Biochemist: The target is a DUF1320 domain-containing protein from Nitrospirota, possibly just one domain of it: MYITATDICAVIKEAAVIELTDDENTGSANVDFVNSAITQSDGVIDSYLATRYKLPLSLVPDVIKSVAVTLTVYNLYQRSSLEIDEKIKRAYTDAVSLLKDISKGAASLGLEERTTTSADLAESNKTTTDRVFTLDKLKGW

The starting design is a 64-residue minibinder: SLYEELEEIFLEMIEENEVPEEKVDSLLSMFKQAYHMEMDEDSDEEDIELMLKVAANLVERANQ

Co-folded model of the target and the binder:
């Protein structure tokens, strides 16, 4: 949706992609694992953007593509047994903060925003009931 | 735990909206990622509300 496997290979070296995905030691990157990581990142990004923006976006800003690459690389490390480098963890934390800011309206993409939707109405009714129930459980701790 | 309580709510959303069984595993993976993105020692009630909105969006989009 936002990026492709080609976009990942443009950002990290093929040797790194192989190391993160080649579980069977074939010598080649496993594109299916790369695509699965992209799909998970796309779903998470969509869920955050949908709080504020009408989807699909009329155009995908470079900042969203950067977030998608960052989340996907992180997801690839998470699926592997490799230790996640501190630079990768930092980039992930920064991407998360940006998604949260966009969703809360603290940052703007400058694109068409959504109006109240059925998801908002369902979440609103559910949240009111669940907040009362959840707060009671939290007080019990 | 807070994660377990939020996951329970998410699972109820999945059941109530009749999300196809084939999508449930991927949704739970996305939910877990969103939780770890949202929740830390500084998390407040606003962060929980965003997490619930994200969860509702995951379910809604799975049915599209």
């Amino acid at each position: 949706m936002y990026i492709t496997a080609t976009d990942i290979c443009a950002v990290i070296k093929e040797a790194a992609v192989i190391e993160l995905t080649d579980d069977e030691n074939t010598g080649s990157a496993n594109v299916d694992f790369v695509n699965s990581a992209i799909t998970q990142s796309d779903g998470v990004i969509d869920s955050y953007l949908a709080t504020r923006y009408k989807l699909p976006l009329s155009l995908v800003p470079d900042v969203i593509k950067s977030v998608a690459v960052t989340l996907t690389v992180y997801n690839l490390y998470q699926r592997s047994s490799l230790e996640i480098d501190e630079k990768i963890k930092r980039a992930y934390t920064d991407a998360v903060s940006l998604l949260k800011d966009i969703s809360k309206g603290a940052a703007s993409l400058g694109l068409e925003e959504r109006t109240t939707t059925s998801a908002d109405l369902a979440e609103s009714n559910k949240t009111t009931t669940d907040r009362v129930f959840t707060l009671d459980k939290l007080k019990g701790w | 735990s807070l994660y377990e309580e939020l996951e329970e709510i998410f699972l109820e959303m999945i059941e109530e909206n009749e999300v196809p069984e084939e999508k449930v595993d991927s949704l739970l993976s996305m939910f877990k990622q969103a939780y770890h993105m949202e929740m830390d020692e500084d998390s407040d009630e606003e962060d929980i509300e965003l997490m619930l909105k994200v969860a509702a969006n995951l379910v809604e989009r799975a049915n599209q």

Where do they meet?

Structural biologist: The site is mostly helical. The binder's second and third helices lie across target Gln40, Gly43, Val44, Ser47 and Tyr48, with target Asn75, Val96, Lys100 and Lys104 also in reach. Its first helix touches target Lys126. All the structures are modeled, so every effect on binding is a prediction, not a measurement.

Biochemist: Taking that binder as the working design, what does Lys53Glu in helix 3 do?

Structural biologist: It is predicted to leave binding about the same, so Lys53 stays. The lysine rests against target Glu123, whereas the glutamate only grazes target Thr51 and Arg131. Binder Glu60 also leaves target Ala119 and sits near the like charge of target Glu123.

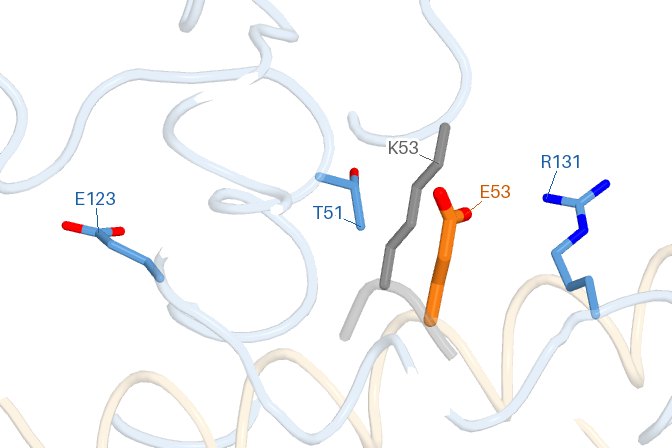
Lys53Glu, with the old side chain gray, the new one orange, and target Thr51, Glu123 and Arg131 blue. These views use one predicted model apiece and draw its polar contacts as dashes; only those that persist from model to model count as bonds in the text.

Biochemist: What about Glu5Leu in helix 1?

Structural biologist: Expected affinity hardly moves, and the substitution is not kept. The glutamate skims target Lys137, Leu138 and Trp141. Leucine settles more closely against the first two, but that brings no clear net benefit.

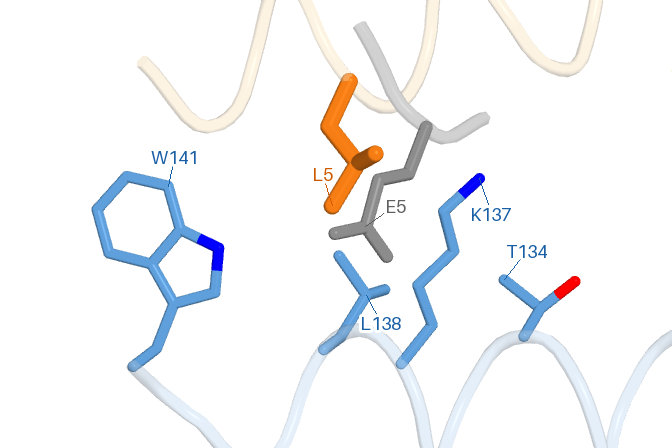
Glu5Leu beside target Thr134, Lys137, Leu138 and Trp141.

Biochemist: And Glu60Arg in helix 3?

Structural biologist: Predicted binding is similar, so the working design retains Glu60. The glutamate leans on target Ala119, while arginine finds no lasting partner. The binder shifts, and its Arg61 trades target Leu55 for Gly43.

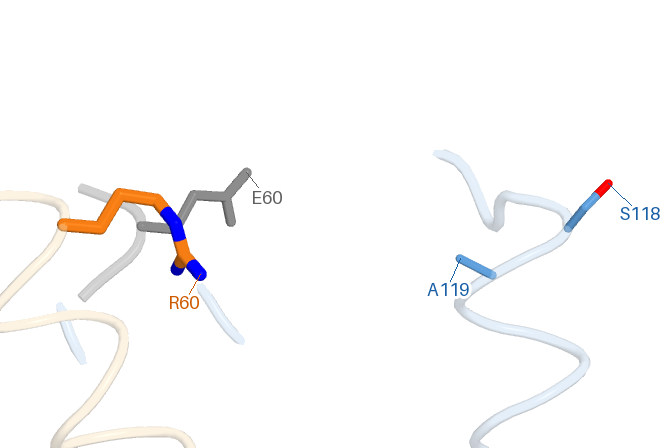
Glu60Arg with target Ser118 and Ala119.

Biochemist: How does Glu8Asp in helix 1 fare?

Structural biologist: It is expected to leave affinity essentially unchanged and is set aside. Neither acid holds a steady contact with the target. A salt bridge appears between binder Glu5 and target Lys137, without an evident payoff.

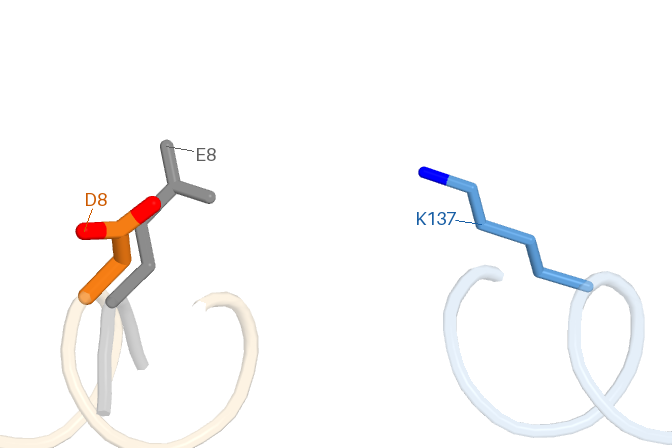
Glu8Asp with target Lys137.

Biochemist: What happens with Gln33Val in helix 2?

Structural biologist: It is predicted to weaken binding, so Gln33 stays. The glutamine hydrogen-bonds to target Gln40 and Asn75 while lying against Val44. Valine's short, nonpolar side chain cannot make those bonds. That is a plausible cause, though this variant cannot be placed reliably on the target.

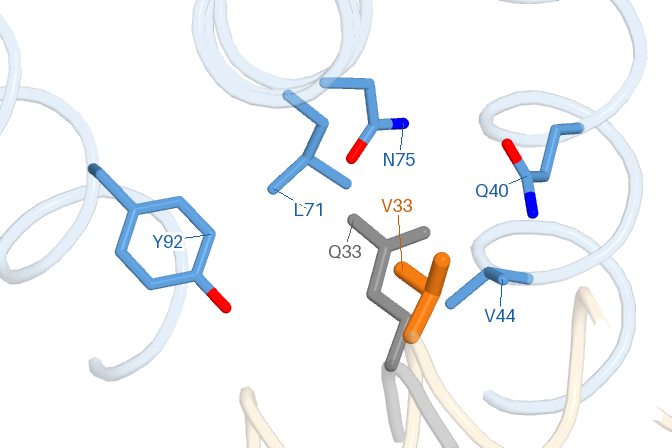
Gln33Val among target Gln40, Val44, Leu71, Asn75 and Tyr92.

Biochemist: And Glu38Gln, in the same helix?

Structural biologist: That is predicted to strengthen binding, and the variant becomes the working design. Glutamine keeps the hydrogen bond to target Tyr48 and the packing against Tyr48 and Lys100, but gives up the salt bridge to that lysine. Binder Asp47 now pairs with the lysine instead, and binder Met37 reaches target Leu71. Perhaps a neutral amide is cheaper to bury beside the aromatic ring than a carboxylate.

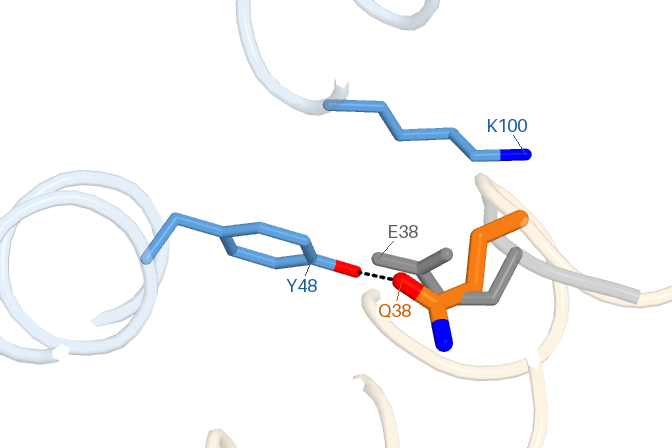
Glu38Gln beside target Tyr48 and Lys100.

Biochemist: What does Asn57Lys do in helix 3?

Structural biologist: It is expected to reduce affinity and is dropped. Asparagine hydrogen-bonds to the backbone of target Ser47 and nestles against Ser47 and Ala50. Lysine touches both, plus target Thr51, but loses the bond, and the binder shifts. The short amide probably helps hold this helix in register.

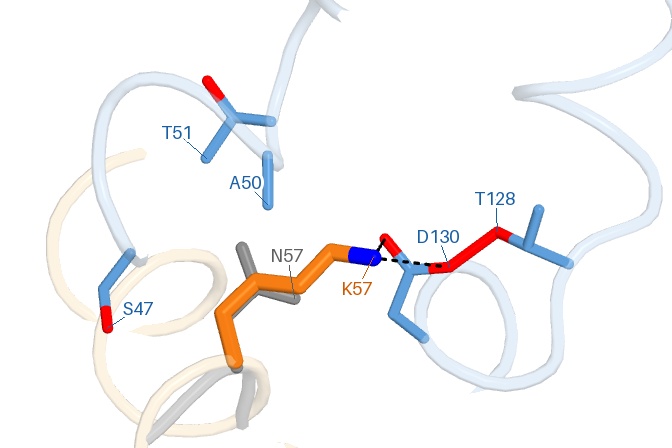
Asn57Lys near target Ser47, Ala50 and Thr51, with the old binder laid onto the new pose.

Biochemist: How about Asn17His in helix 1?

Structural biologist: No real change in binding is predicted, so Asn17 remains. The asparagine has no stable target contact in this design, and histidine only brushes target Glu123.

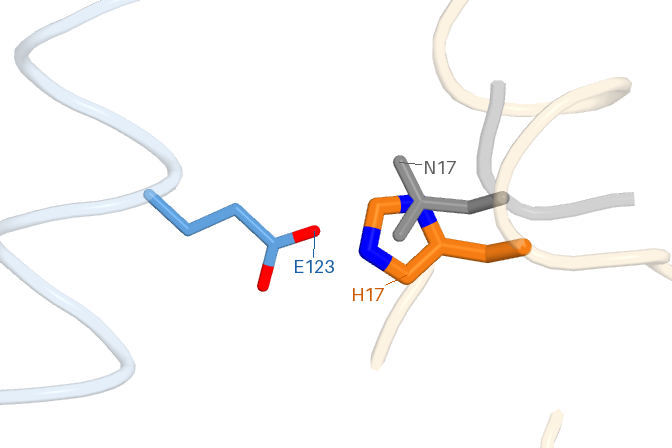
Asn17His with target Glu123.

Biochemist: What comes of Leu50Gln in helix 3?

Structural biologist: It is expected to enhance affinity, and joins Glu38Gln in the working design. Leucine lies against target Tyr48, Lys100 and Lys104. Glutamine keeps only the Lys104 contact but adds a hydrogen bond to target Ser103. Further hydrogen bonds appear, a backbone one between binder Met37 and target Lys100, and another between binder Asn57 and target Thr51. These polar gains seem to outweigh the lost packing, including some at binder Ala34 and Met37.

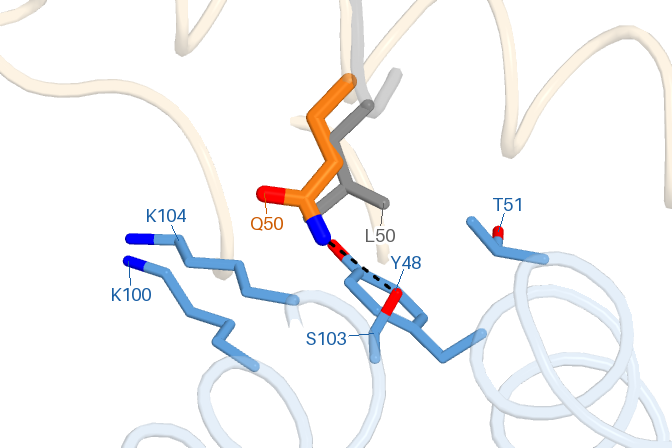
Leu50Gln among target Tyr48, Thr51, Lys100, Ser103 and Lys104.

Biochemist: And Met30Ser in helix 2?

Structural biologist: It is predicted to weaken binding greatly, so Met30 stays. Methionine spreads over target Gln40, Gly43 and Val44. Serine offers just a hydrogen bond to the backbone of that glutamine, and the binder shifts. Glycine leaves a hollow on a helix surface, which a long, flexible side chain likely fills much better.

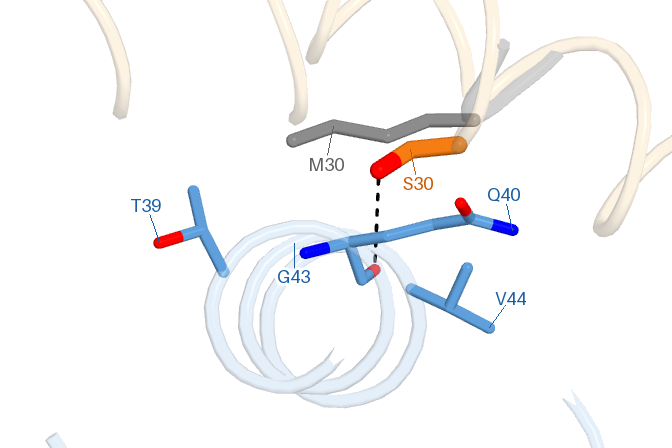
Met30Ser beside target Thr39, Gln40, Gly43 and Val44.

Biochemist: What about Val54Ala in helix 3?

Structural biologist: A large reduction in affinity is expected, and the variant is discarded. Valine sits against target Tyr48. The alanine variant has no dependable modeled arrangement, so I can only infer that removing two methyl groups leaves the ring poorly covered.

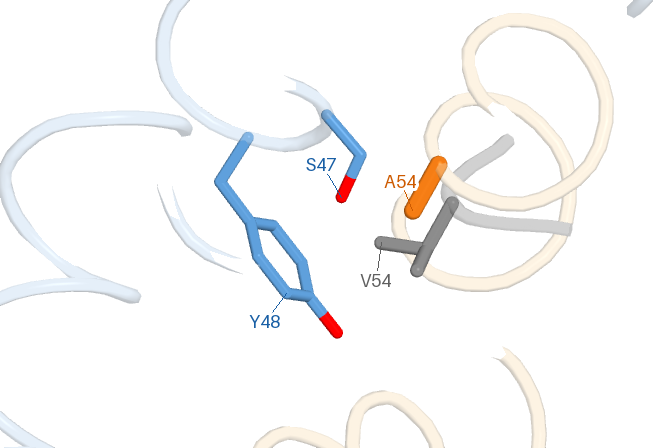
Val54Ala beside target Ser47 and Tyr48.

Biochemist: How does Ala34Trp in helix 2 turn out?

Structural biologist: It is predicted to weaken binding sharply, so Ala34 remains. Alanine makes only glancing contact with target Tyr48, but light contact need not mean spare room. The bulky indole may keep the helices from seating, although the variant's placement is too uncertain to confirm that.

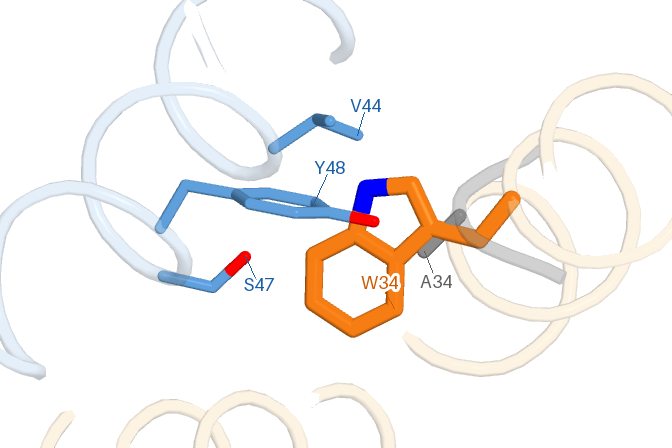
Ala34Trp near target Val44, Ser47 and Tyr48, with the variant laid onto the earlier design's pose.

Biochemist: What does Gln33Glu do in helix 2?

Structural biologist: Expected affinity stays about level, and the working design keeps glutamine. Glutamate preserves the hydrogen bonds to target Gln40 and Asn75 and the contact with Val44. Set beside the valine result, this suggests that shape and hydrogen bonding matter more here than charge.

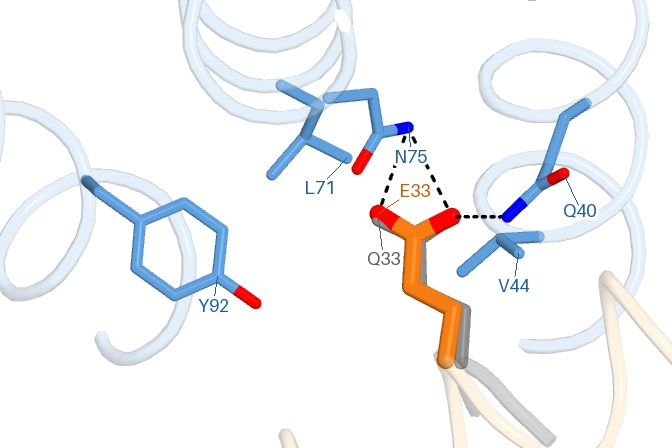
Gln33Glu among target Gln40, Val44, Leu71, Asn75 and Tyr92.

Biochemist: And Gln38His, further along that helix?

Structural biologist: It is expected to reduce affinity substantially, so Gln38 stays. Both residues hydrogen-bond to target Tyr48, and histidine also presses against Tyr48 and Lys100, which glutamine no longer does in this working design. The backbone hydrogen bond between binder Met37 and target Lys100 disappears. The rigid ring may disturb the local fit, but the contacts do not fully explain so large an effect.

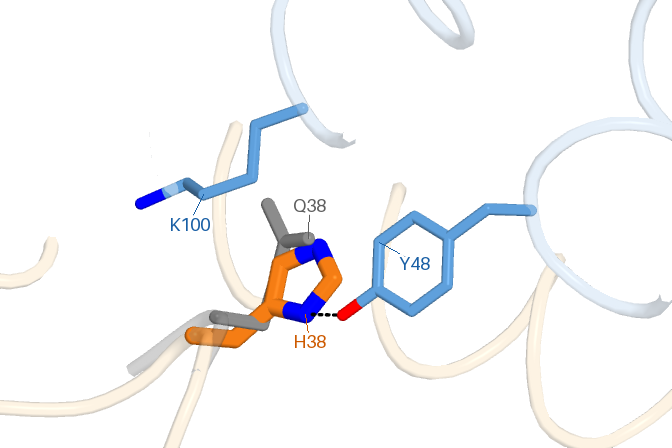
Gln38His beside target Tyr48 and Lys100.

Biochemist: What happens with Gln33Tyr?

Structural biologist: Binding is predicted to weaken greatly, and the substitution is not kept. Tyrosine still touches target Gln40, Val44 and Asn75, but makes neither of glutamine's hydrogen bonds. Its hydroxyl presumably sits too far out to replace the amide, so occupying the space appears insufficient.

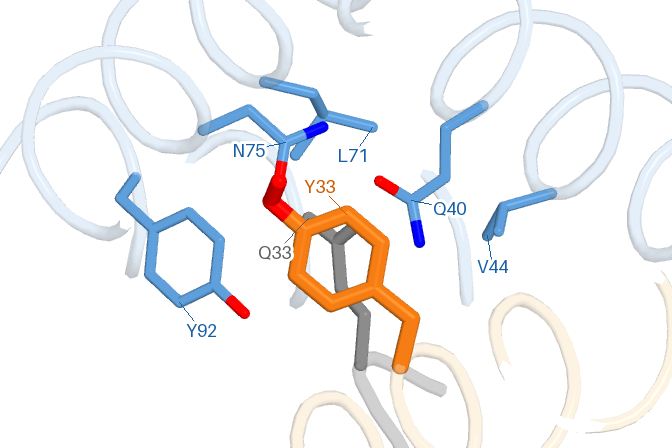
Gln33Tyr among target Gln40, Val44, Leu71, Asn75 and Tyr92.

Biochemist: How about Met37Gln in helix 2?

Structural biologist: It is expected to reduce affinity steeply, so Met37 remains. Methionine lies in a hydrophobic patch formed by target Val44, Tyr48 and Val96. Glutamine has similar length, but its amide would probably shed water there without finding good partners. No trustworthy pose emerges to check that.

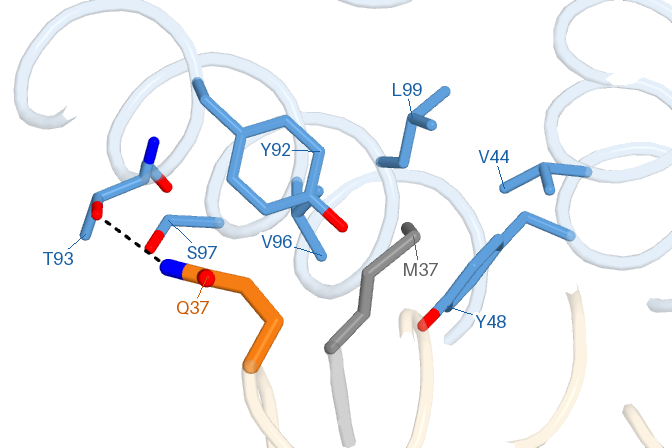
Met37Gln among target Val44, Tyr48, Tyr92, Val96 and Leu99.

Biochemist: What about Glu5Pro in helix 1?

Structural biologist: It is predicted to strengthen binding greatly, and is carried into the working design. Glutamate by now rests on target Leu138, whereas proline contacts both Leu138 and Trp141. The pose shifts: binder Glu49 forms a salt bridge with target Arg131, binder Leu52 meets target Thr134, and binder Met30 reaches target Thr39. Proline rings often stack well on tryptophan. Since leucine here makes little difference, albeit in an earlier design, I suspect proline's shape or backbone constraint matters beyond simple hydrophobicity.

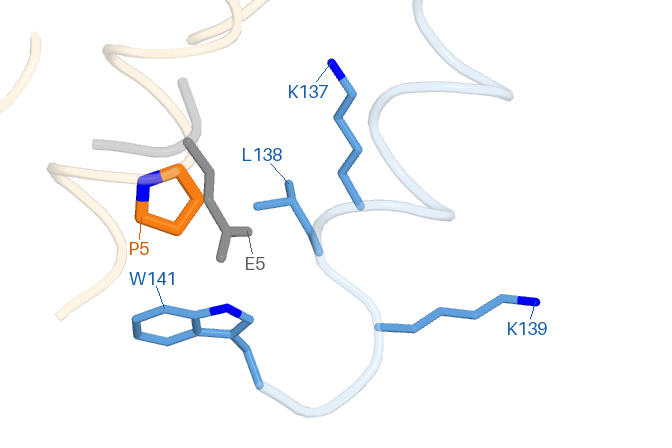
Glu5Pro beside target Lys137, Leu138, Lys139 and Trp141.

Biochemist: And Leu2Gln, near the binder's amino terminus?

Structural biologist: Reduced affinity is expected, so Leu2 stays. Leucine lies against target Trp141, while glutamine makes no persistent contact. The indole seems to prefer a nonpolar neighbor.

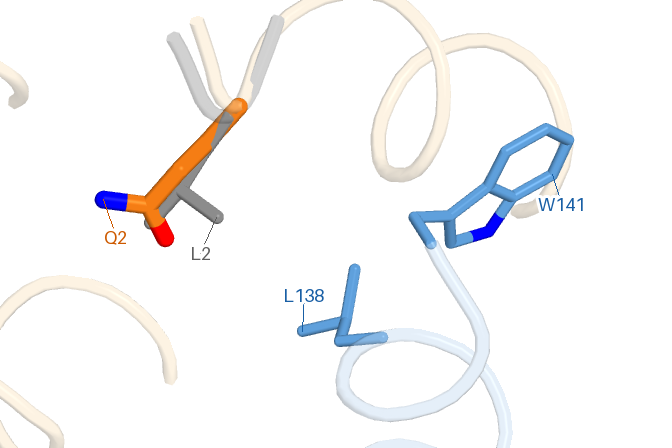
Leu2Gln with target Leu138 and Trp141.

Biochemist: What does Ile9Asn do in helix 1?

Structural biologist: It is predicted to weaken binding and is dropped. Isoleucine rests on target Thr134. Asparagine loses that contact, as does binder Leu52. A new salt bridge between binder Glu45 and target Lys139 apparently cannot make up for the missing packing.

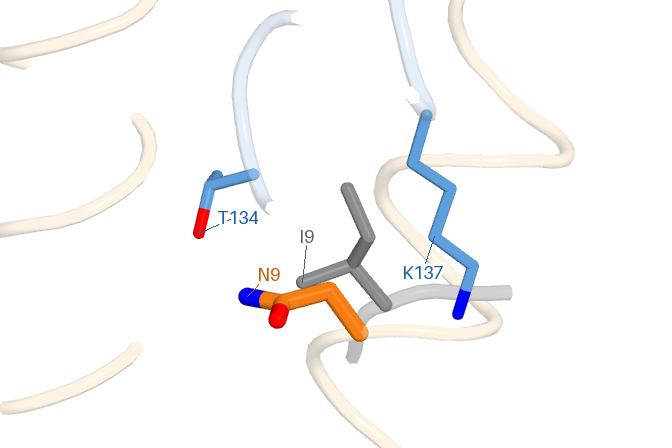
Ile9Asn with target Thr134 and Lys137.

Biochemist: Which design comes out best overall?

Structural biologist: The Glu5Pro/Glu38Gln/Leu50Gln variant, which has a confidently modeled interface and is predicted to bind far more strongly than the start: SLYEPLEEIFLEMIEENEVPEEKVDSLLSMFKQAYHMQMDEDSDEEDIEQMLKVAANLVERANQ

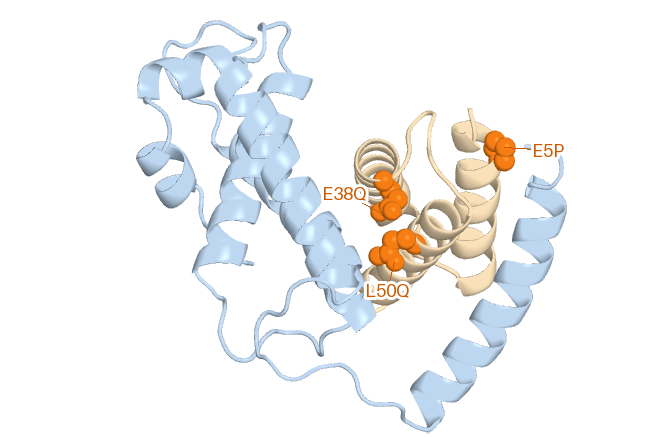
The whole final complex, with the target pale blue, the binder pale orange, and the Glu5Pro/Glu38Gln/Leu50Gln side chains as orange spheres.

Biochemist: So what does this target want from a binder?

Structural biologist: The predictions favor a nonpolar center: binder Met30 over target Gly43 and Val44, binder Met37 against target Val44, Tyr48 and Val96, and binder Val54 on that same tyrosine, with a small residue at binder position 34. They also favor a second nonpolar patch, where binder Leu2, Pro5 and Ile9 cover target Trp141, Leu138 and Thr134.

Around the center, they favor well-fitted hydrogen-bonding side chains. Binder position 33 takes glutamine or glutamate for target Gln40 and Asn75. Binder Gln38 pairs with target Tyr48, binder Gln50 with target Ser103, and binder Asn57 with target Ser47 and Thr51.

On the binder, they argue against shrinking the nonpolar anchors or making them polar, putting aromatic rings at 33, 34 or 38, and giving up the hydrogen bonds at 33 or 57. Reversing the charge at 53 or 60 offers little predicted gain.